Researcher: The target is an archaeal sigma 54 modulation protein / S30EA ribosomal protein: MEKTEQIQLKGIELLDEKEKKIADKLFDEYYTKIKRKIKNLTSLRIHIKEYNKEGKRKKYSINAETVSSGKIFKANSSDWNFAATIHDVFNKILTQAEHAYHTSDQH

The starting nanobody, numbered sequentially, is: QVQLQESGGGLVQPGGSLRLSCAASGSTSIIDTMGWYRQAPGKQRELVAAITTDGRTKYADSVKGRFTISRDNAKNTVYLQMNSLKPEDTAVYYCTAITRFVGLEYWGQGTQVTVSS

Predicted starting complex, target first:
């Protein structure tokens, strides 16, 4: 059995249907970018938390971790906007990868 | 998000063969598992076969050795080769897809398979 990478998600059960569709779309978009930027990705971990569910407003916190051969990138983001939290956490991961590989990996 | 289109159903004699196809469109890169369920008149829907992106398969006991599921990831298409068909295989066959991240389940409209002498 050939393995490429392990994807682990926690907290998906906390999401409503609209949030699940947002996550489905955005995780796909960022997974594609991560696979291009991070060579030999072995795991991607995503942990979603929700706070202040009473009343009308939810705050989101997302922790993300990528593991590759000898490199680990971690990020956290929190926001009242679910999509913004996803964008921010993964852009932090991608920025770390860019710095770690320098522009030479892009050639 | 994901749309599924089945094809290949029809009428066939016992002992015959059919090949079902299901093409996925839309946000297909997030699909991990594709498969087939079937539902005969008056019966509950049951899993027939499933296949993951990396090629792991699962079959219902009633179809092992006769049905083969396969997948073309480049075309986002899953196939079900059905050999040695029996009258009890008569059902509407539904294509399914489950997404990698959130586990959303998508279903096709179904294609009729009828096995009758």

Modeller: Every structure and binding outcome here comes from computation rather than measurement.

Researcher: The first trial changes the binder's serine 29 to arginine in CDR1, with phenylalanine 101 to valine and tyrosine 106 to phenylalanine in CDR3. What happens?

Modeller: Predicted binding is reduced. Originally, Ser29 hydrogen-bonds to target Asp28, Phe101 rests against target Ile7, Leu9, Phe27 and Tyr31, and Tyr106 grazes target Asp24. Valine may cover that hydrophobic patch poorly, but the variant has no reliable pose to check.

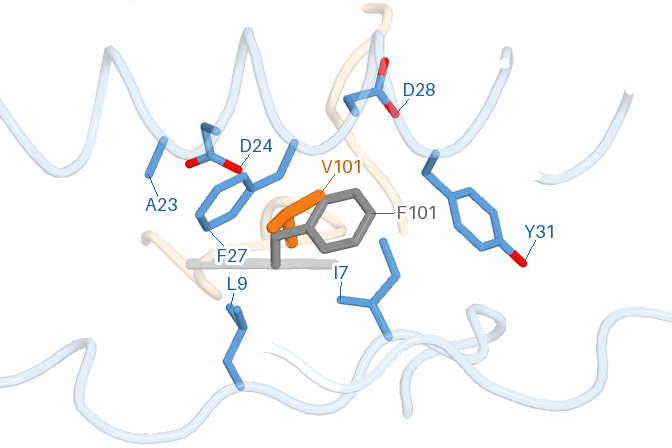
Phenylalanine 101 to valine, old side chain gray and new orange, with target residues including Phe27 and Tyr31 in blue. Each close-up shows one of several predicted models, with close polar atoms joined by dashes; the text goes by what most predictions agree on, which may be fewer bonds.

Researcher: What about aspartate 32 to asparagine in CDR1, with phenylalanine 101 to tryptophan?

Modeller: Predicted binding is improved, making this the working design. Trp101 keeps phenylalanine's contacts, adds target Asp24 and Asp28, and forms a backbone hydrogen bond to Asp24. Asn32, like the aspartate, makes no lasting contact, so the larger ring is a plausible, though unisolated, cause.

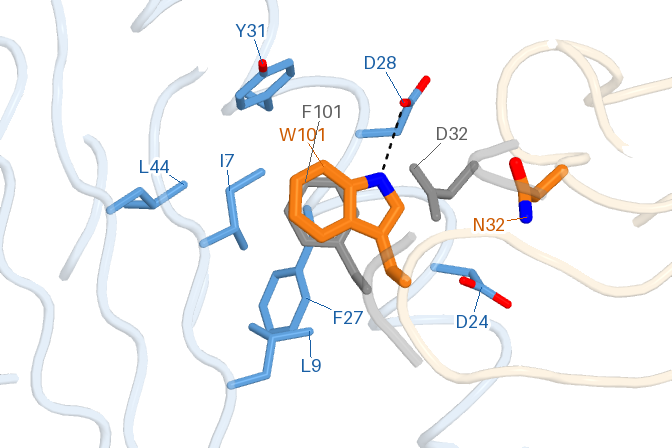
Phenylalanine 101 to tryptophan and aspartate 32 to asparagine, with target Asp24, Phe27 and Asp28.

Researcher: Next come arginine 56 to serine in CDR2, tryptophan 101 to phenylalanine and valine 102 to alanine.

Modeller: Together they are expected to help, and all carry forward. Position 101 loses its contacts with target Asp24. Ala102 keeps target Lys20 and a backbone hydrogen bond to Asp24 but gives up packing against Ile12 and Asp24. Position 56 has no steady partner either way. These contacts don't explain the gain.

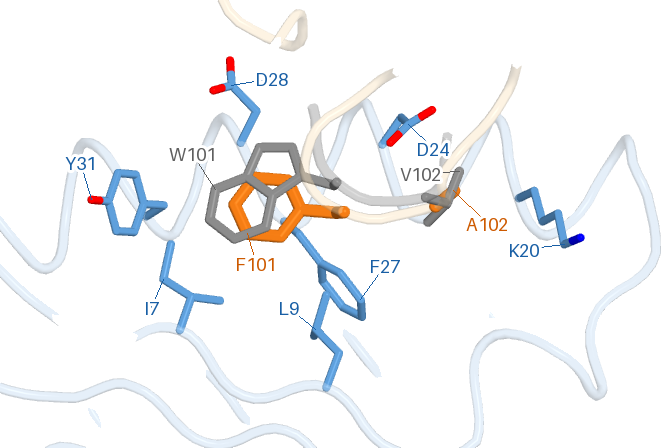
Tryptophan 101 to phenylalanine and valine 102 to alanine, with target Lys20, Asp24 and Phe27.

Researcher: And phenylalanine 101 to valine, alanine 102 to threonine and leucine 104 to asparagine, all in CDR3?

Modeller: Predicted binding is much weaker, with no dependable pose. Leu104 normally lies along target Lys20 and Lys21, whose hydrocarbon stems may suit leucine better than asparagine. Losing the ring at 101 or crowding position 102 could also contribute.

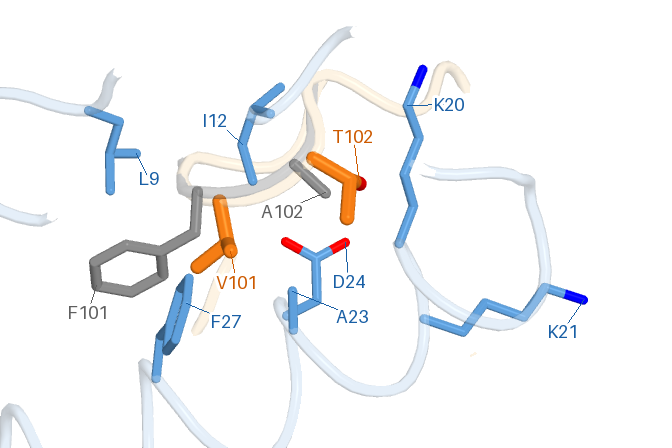
Phenylalanine 101 to valine and alanine 102 to threonine, overlaid on the earlier pose, with target Ile12, Lys20 and Phe27.

Researcher: How do isoleucine 30 to valine, arginine 100 to valine and phenylalanine 101 to valine fare?

Modeller: They are predicted to be damaging. The binder shifts: Val101 moves toward target Ile12, Lys20 and Ala23, Val100 meets Leu9, and Val30 adds Phe27. CDR1 gains other contacts, but binder Thr99 and Leu104 lose packing against target Asp24 and Lys20, respectively. The missing ring may have anchored the loop.

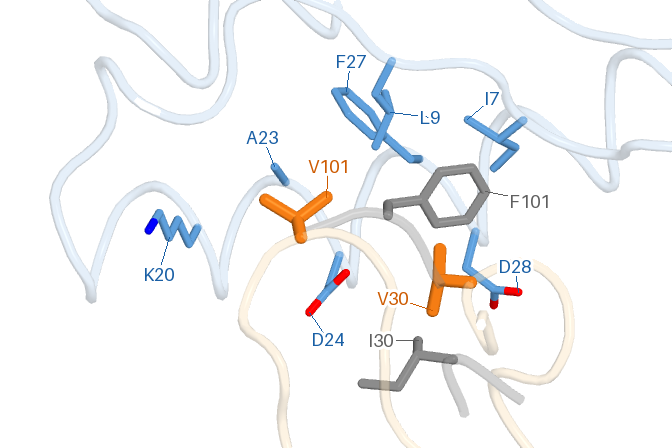
Phenylalanine 101 to valine and isoleucine 30 to valine, with target Ala23, Asp24 and Phe27.

Researcher: Then threonine 53 to isoleucine in CDR2, phenylalanine 101 to tryptophan and glutamate 105 to lysine?

Modeller: Predicted binding is stronger, and this becomes the working design. Trp101 loses target Leu9 but regains packing and a backbone hydrogen bond with Asp24, while binder Arg100 settles against target Tyr31. Positions 53 and 105 have no persistent contacts before or after. Tryptophan again looks useful, although Lys105 could also favor the target's aspartates from a distance.

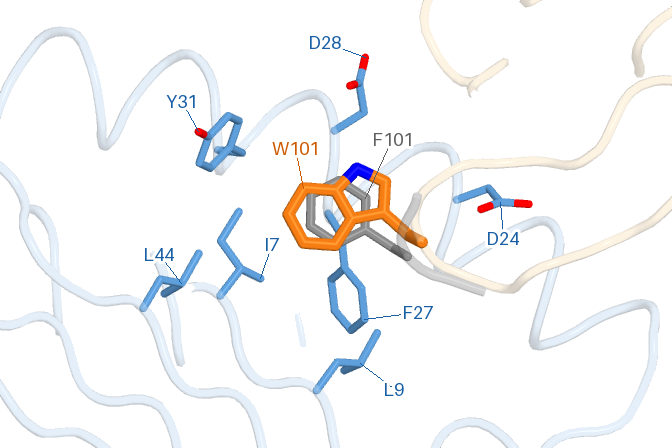
Phenylalanine 101 to tryptophan, with target Ile7, Asp24, Phe27 and Tyr31.

Researcher: What follows from serine 29 to glycine, isoleucine 30 to asparagine and leucine 104 to arginine?

Modeller: Predicted binding is greatly reduced. Arg104 forms a salt bridge with target Glu17, and Asn30 hydrogen-bonds to the backbone of target Asp24. However, Ser29's bond to Asp28 disappears, as does Trp101's packing against Asp24. The new polar contacts apparently cannot compensate.

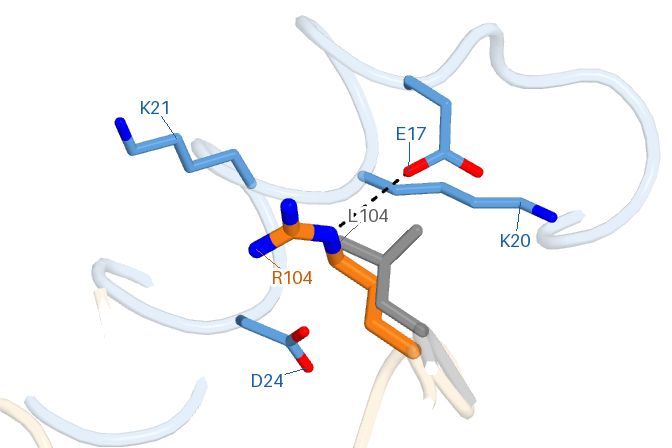
Leucine 104 to arginine, with target Glu17, Lys20, Lys21 and Asp24.

Researcher: Suppose those positions take serine 29 to leucine, isoleucine 30 to valine and leucine 104 to valine.

Modeller: That is expected to hurt considerably. Leu29 touches target Asp24 and Lys25 but lacks the hydroxyl that bonded to Asp28. Val30 gains a backbone hydrogen bond to Asp28 while losing Asp24, and Val104 loses target Lys21. The shorter side chains may lack the necessary reach.

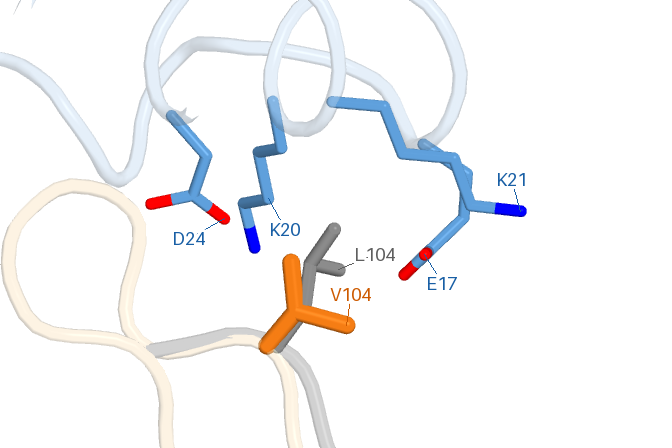
Leucine 104 to valine, with target Lys20 and Lys21.

Researcher: And serine 29 to lysine with leucine 104 to tryptophan?

Modeller: Predicted binding is far weaker. Despite its complementary charge, Lys29 only brushes target Asp28, and serine's hydrogen bond is gone. Trp104 keeps target Lys20 but trades Lys21 for Glu17. Either mutation could be responsible.

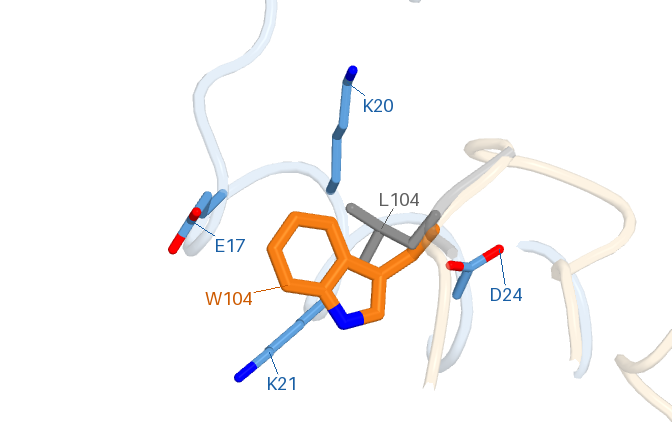
Leucine 104 to tryptophan, with target Glu17, Lys20 and Lys21.

Researcher: What of threonine 99 to proline, alanine 102 to serine and leucine 104 to valine?

Modeller: The combination is predicted to be very damaging, and its placement is uncertain. Proline lacks the hydroxyl that suits Thr99 to hydrogen-bonding with target Asp24, and it may distort CDR3. Serine also adds polarity where Ala102 now touches target Ile12.

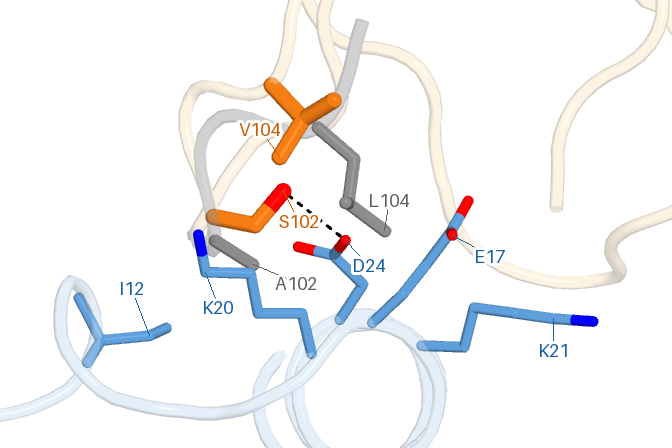
Alanine 102 to serine and leucine 104 to valine, with target Ile12, Lys20 and Lys21.

Researcher: How about isoleucine 30 to leucine, threonine 99 to glutamate and tyrosine 106 to phenylalanine?

Modeller: Predicted binding is sharply reduced, without a trustworthy pose. Ile30 and Thr99 both touch target Asp24 in the working design, whereas Tyr106 only skims target Lys21. Repulsion between Glu99 and that aspartate is one possible reason.

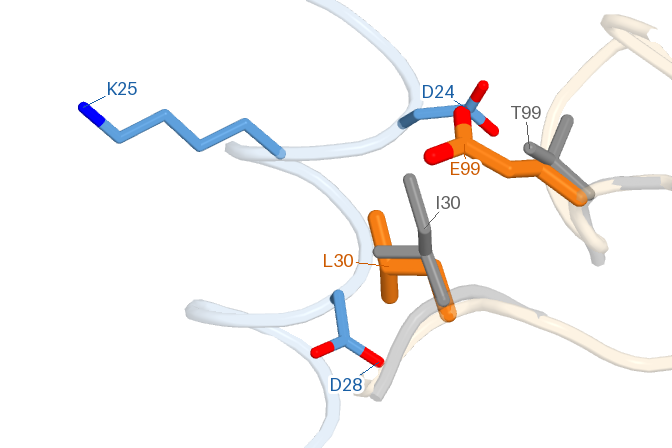
Isoleucine 30 to leucine and threonine 99 to glutamate, overlaid on the earlier pose, with target Asp24 and Asp28.

Researcher: What happens with tryptophan 101 to leucine and leucine 104 to lysine?

Modeller: They are expected to hurt badly. No clear arrangement emerges, but leucine probably cannot match tryptophan's spread over target Ile7, Phe27 and Tyr31, and Lys104 would bring positive charge beside target Lys20 and Lys21.

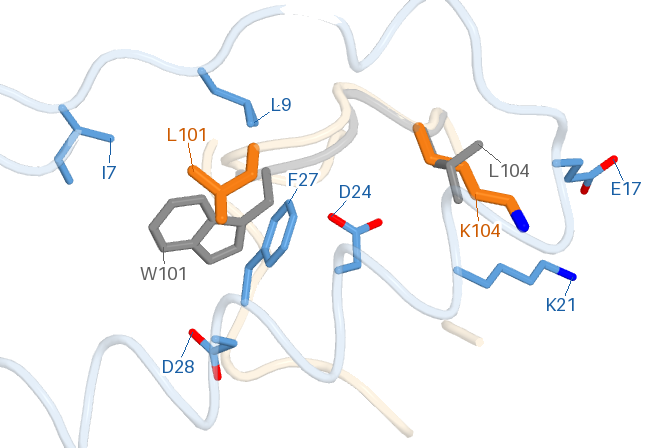
Tryptophan 101 to leucine and leucine 104 to lysine, overlaid on the earlier pose, with target Ile7, Lys21 and Phe27.

Researcher: And isoleucine 30 to lysine, arginine 100 to lysine and tyrosine 106 to aspartate?

Modeller: Predicted binding is much weaker. The mutations may disturb Ile30's packing against target Asp24 and Asp28, and Arg100's against target Tyr31. The variant cannot be placed reliably, so the cause stays open.

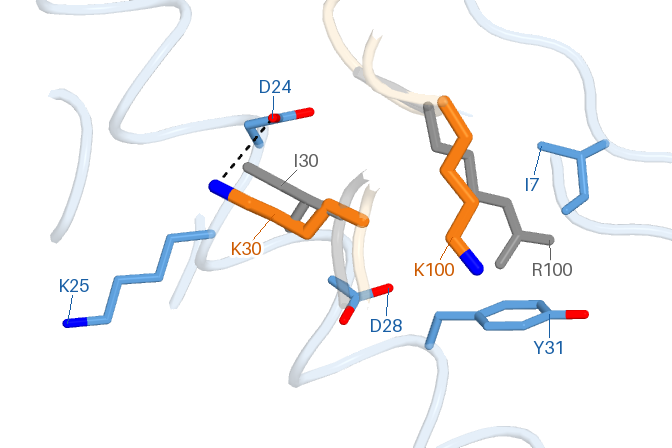
Isoleucine 30 to lysine and arginine 100 to lysine, with target Asp24, Asp28 and Tyr31.

Researcher: This trial pairs serine 29 to proline with alanine 102 to asparagine. How does it do?

Modeller: It is predicted to be highly damaging, leaving no convincing pose. Proline removes the hydroxyl facing target Asp28, and asparagine may be too large or polar for alanine's place beside target Ile12 and Lys20.

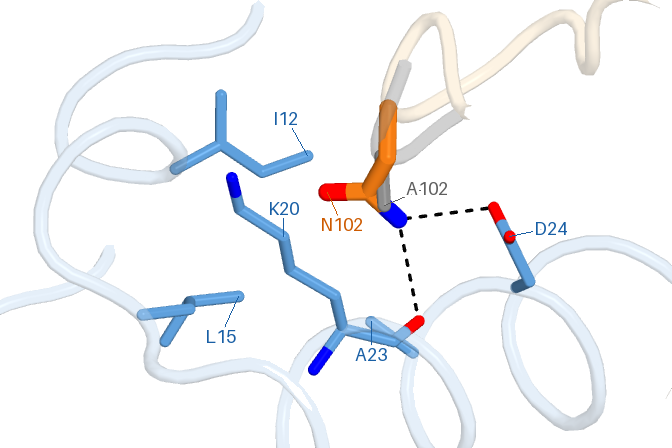
Alanine 102 to asparagine, with target Ile12, Lys20 and Asp24.

Researcher: What about tryptophan 101 to phenylalanine with alanine 102 to valine?

Modeller: Predicted binding is greatly reduced on restoring this starting pair. Phe101 loses the packing and backbone hydrogen bond with target Asp24, although Val102 keeps alanine's contacts and adds packing against Asp24. Alongside the earlier trials, this suggests a preference for a large ring with a small neighbor.

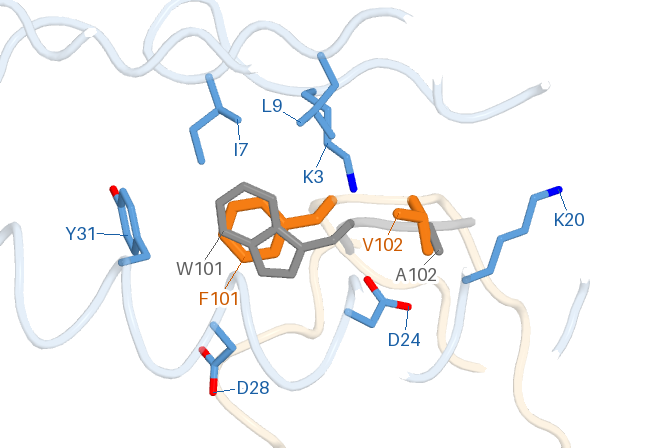
Tryptophan 101 to phenylalanine and alanine 102 to valine, with target Lys20, Asp24 and Tyr31.

Researcher: And isoleucine 30 to tyrosine, glycine 103 to glutamate and leucine 104 to phenylalanine?

Modeller: These are expected to hurt substantially. Tyr30 adds target Lys25, Phe104 swaps target Lys20 for Glu17, and Glu103 loses glycine's faint touch on target Asp24. Replacing glycine might strain the loop, but the contacts alone don't explain so large a loss.

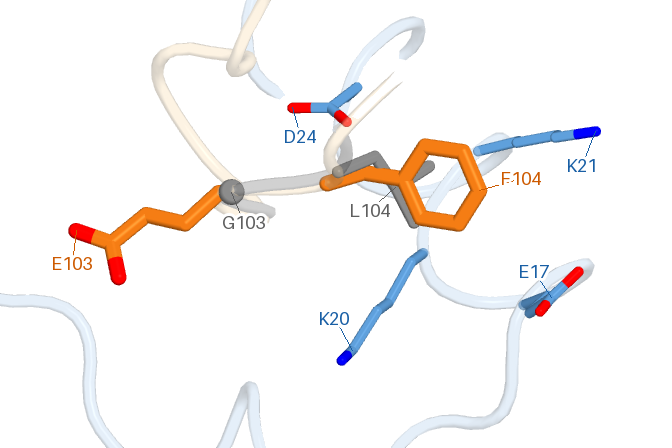
Leucine 104 to phenylalanine and glycine 103 to glutamate, with target Glu17, Lys20 and Asp24.

Researcher: Which design is best overall?

Modeller: The working design from the sixth trial: QVQLQESGGGLVQPGGSLRLSCAASGSTSIINTMGWYRQAPGKQRELVAAITIDGSTKYADSVKGRFTISRDNAKNTVYLQMNSLKPEDTAVYYCTAITRWAGLKYWGQGTQVTVSS

It differs from the start by Asn32, Ile53, Ser56, Trp101, Ala102 and Lys105. Its predicted binding is far stronger, with moderate confidence in the modelled interface.

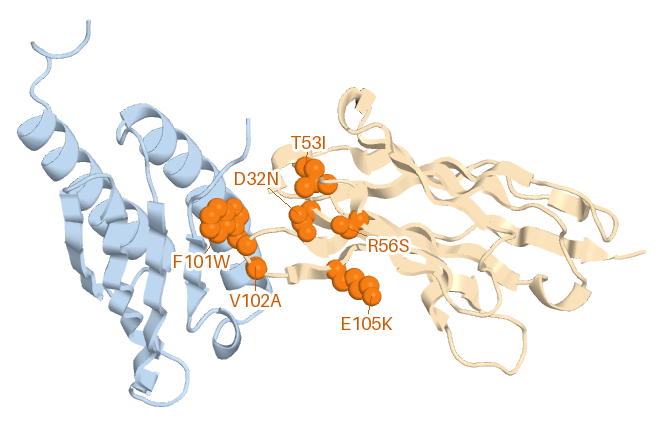
The final complex, target pale blue and binder pale orange, with side chains that differ from the start as orange spheres.

Researcher: So what does this target want from a binder?

Modeller: The predictions favor a large aromatic at binder position 101, preferably tryptophan, against target Ile7, Phe27 and Tyr31, followed by a small alanine at 102. Both backbones hydrogen-bond to target Asp24, as does the small, polar Thr99. They also favor Ser29's hydroxyl at target Asp28, aliphatic Ile30 across both aspartates, Arg100 against target Tyr31, and a medium-sized hydrophobic leucine at 104 spanning target Lys20 and Lys21.

They disfavor smaller aliphatic residues at 101, polar ones at 102, proline or glutamate at 99, and every replacement tried at 29, 30 and 104, even those that add contacts. Because the mutations always come in groups, each single-position preference remains an inference.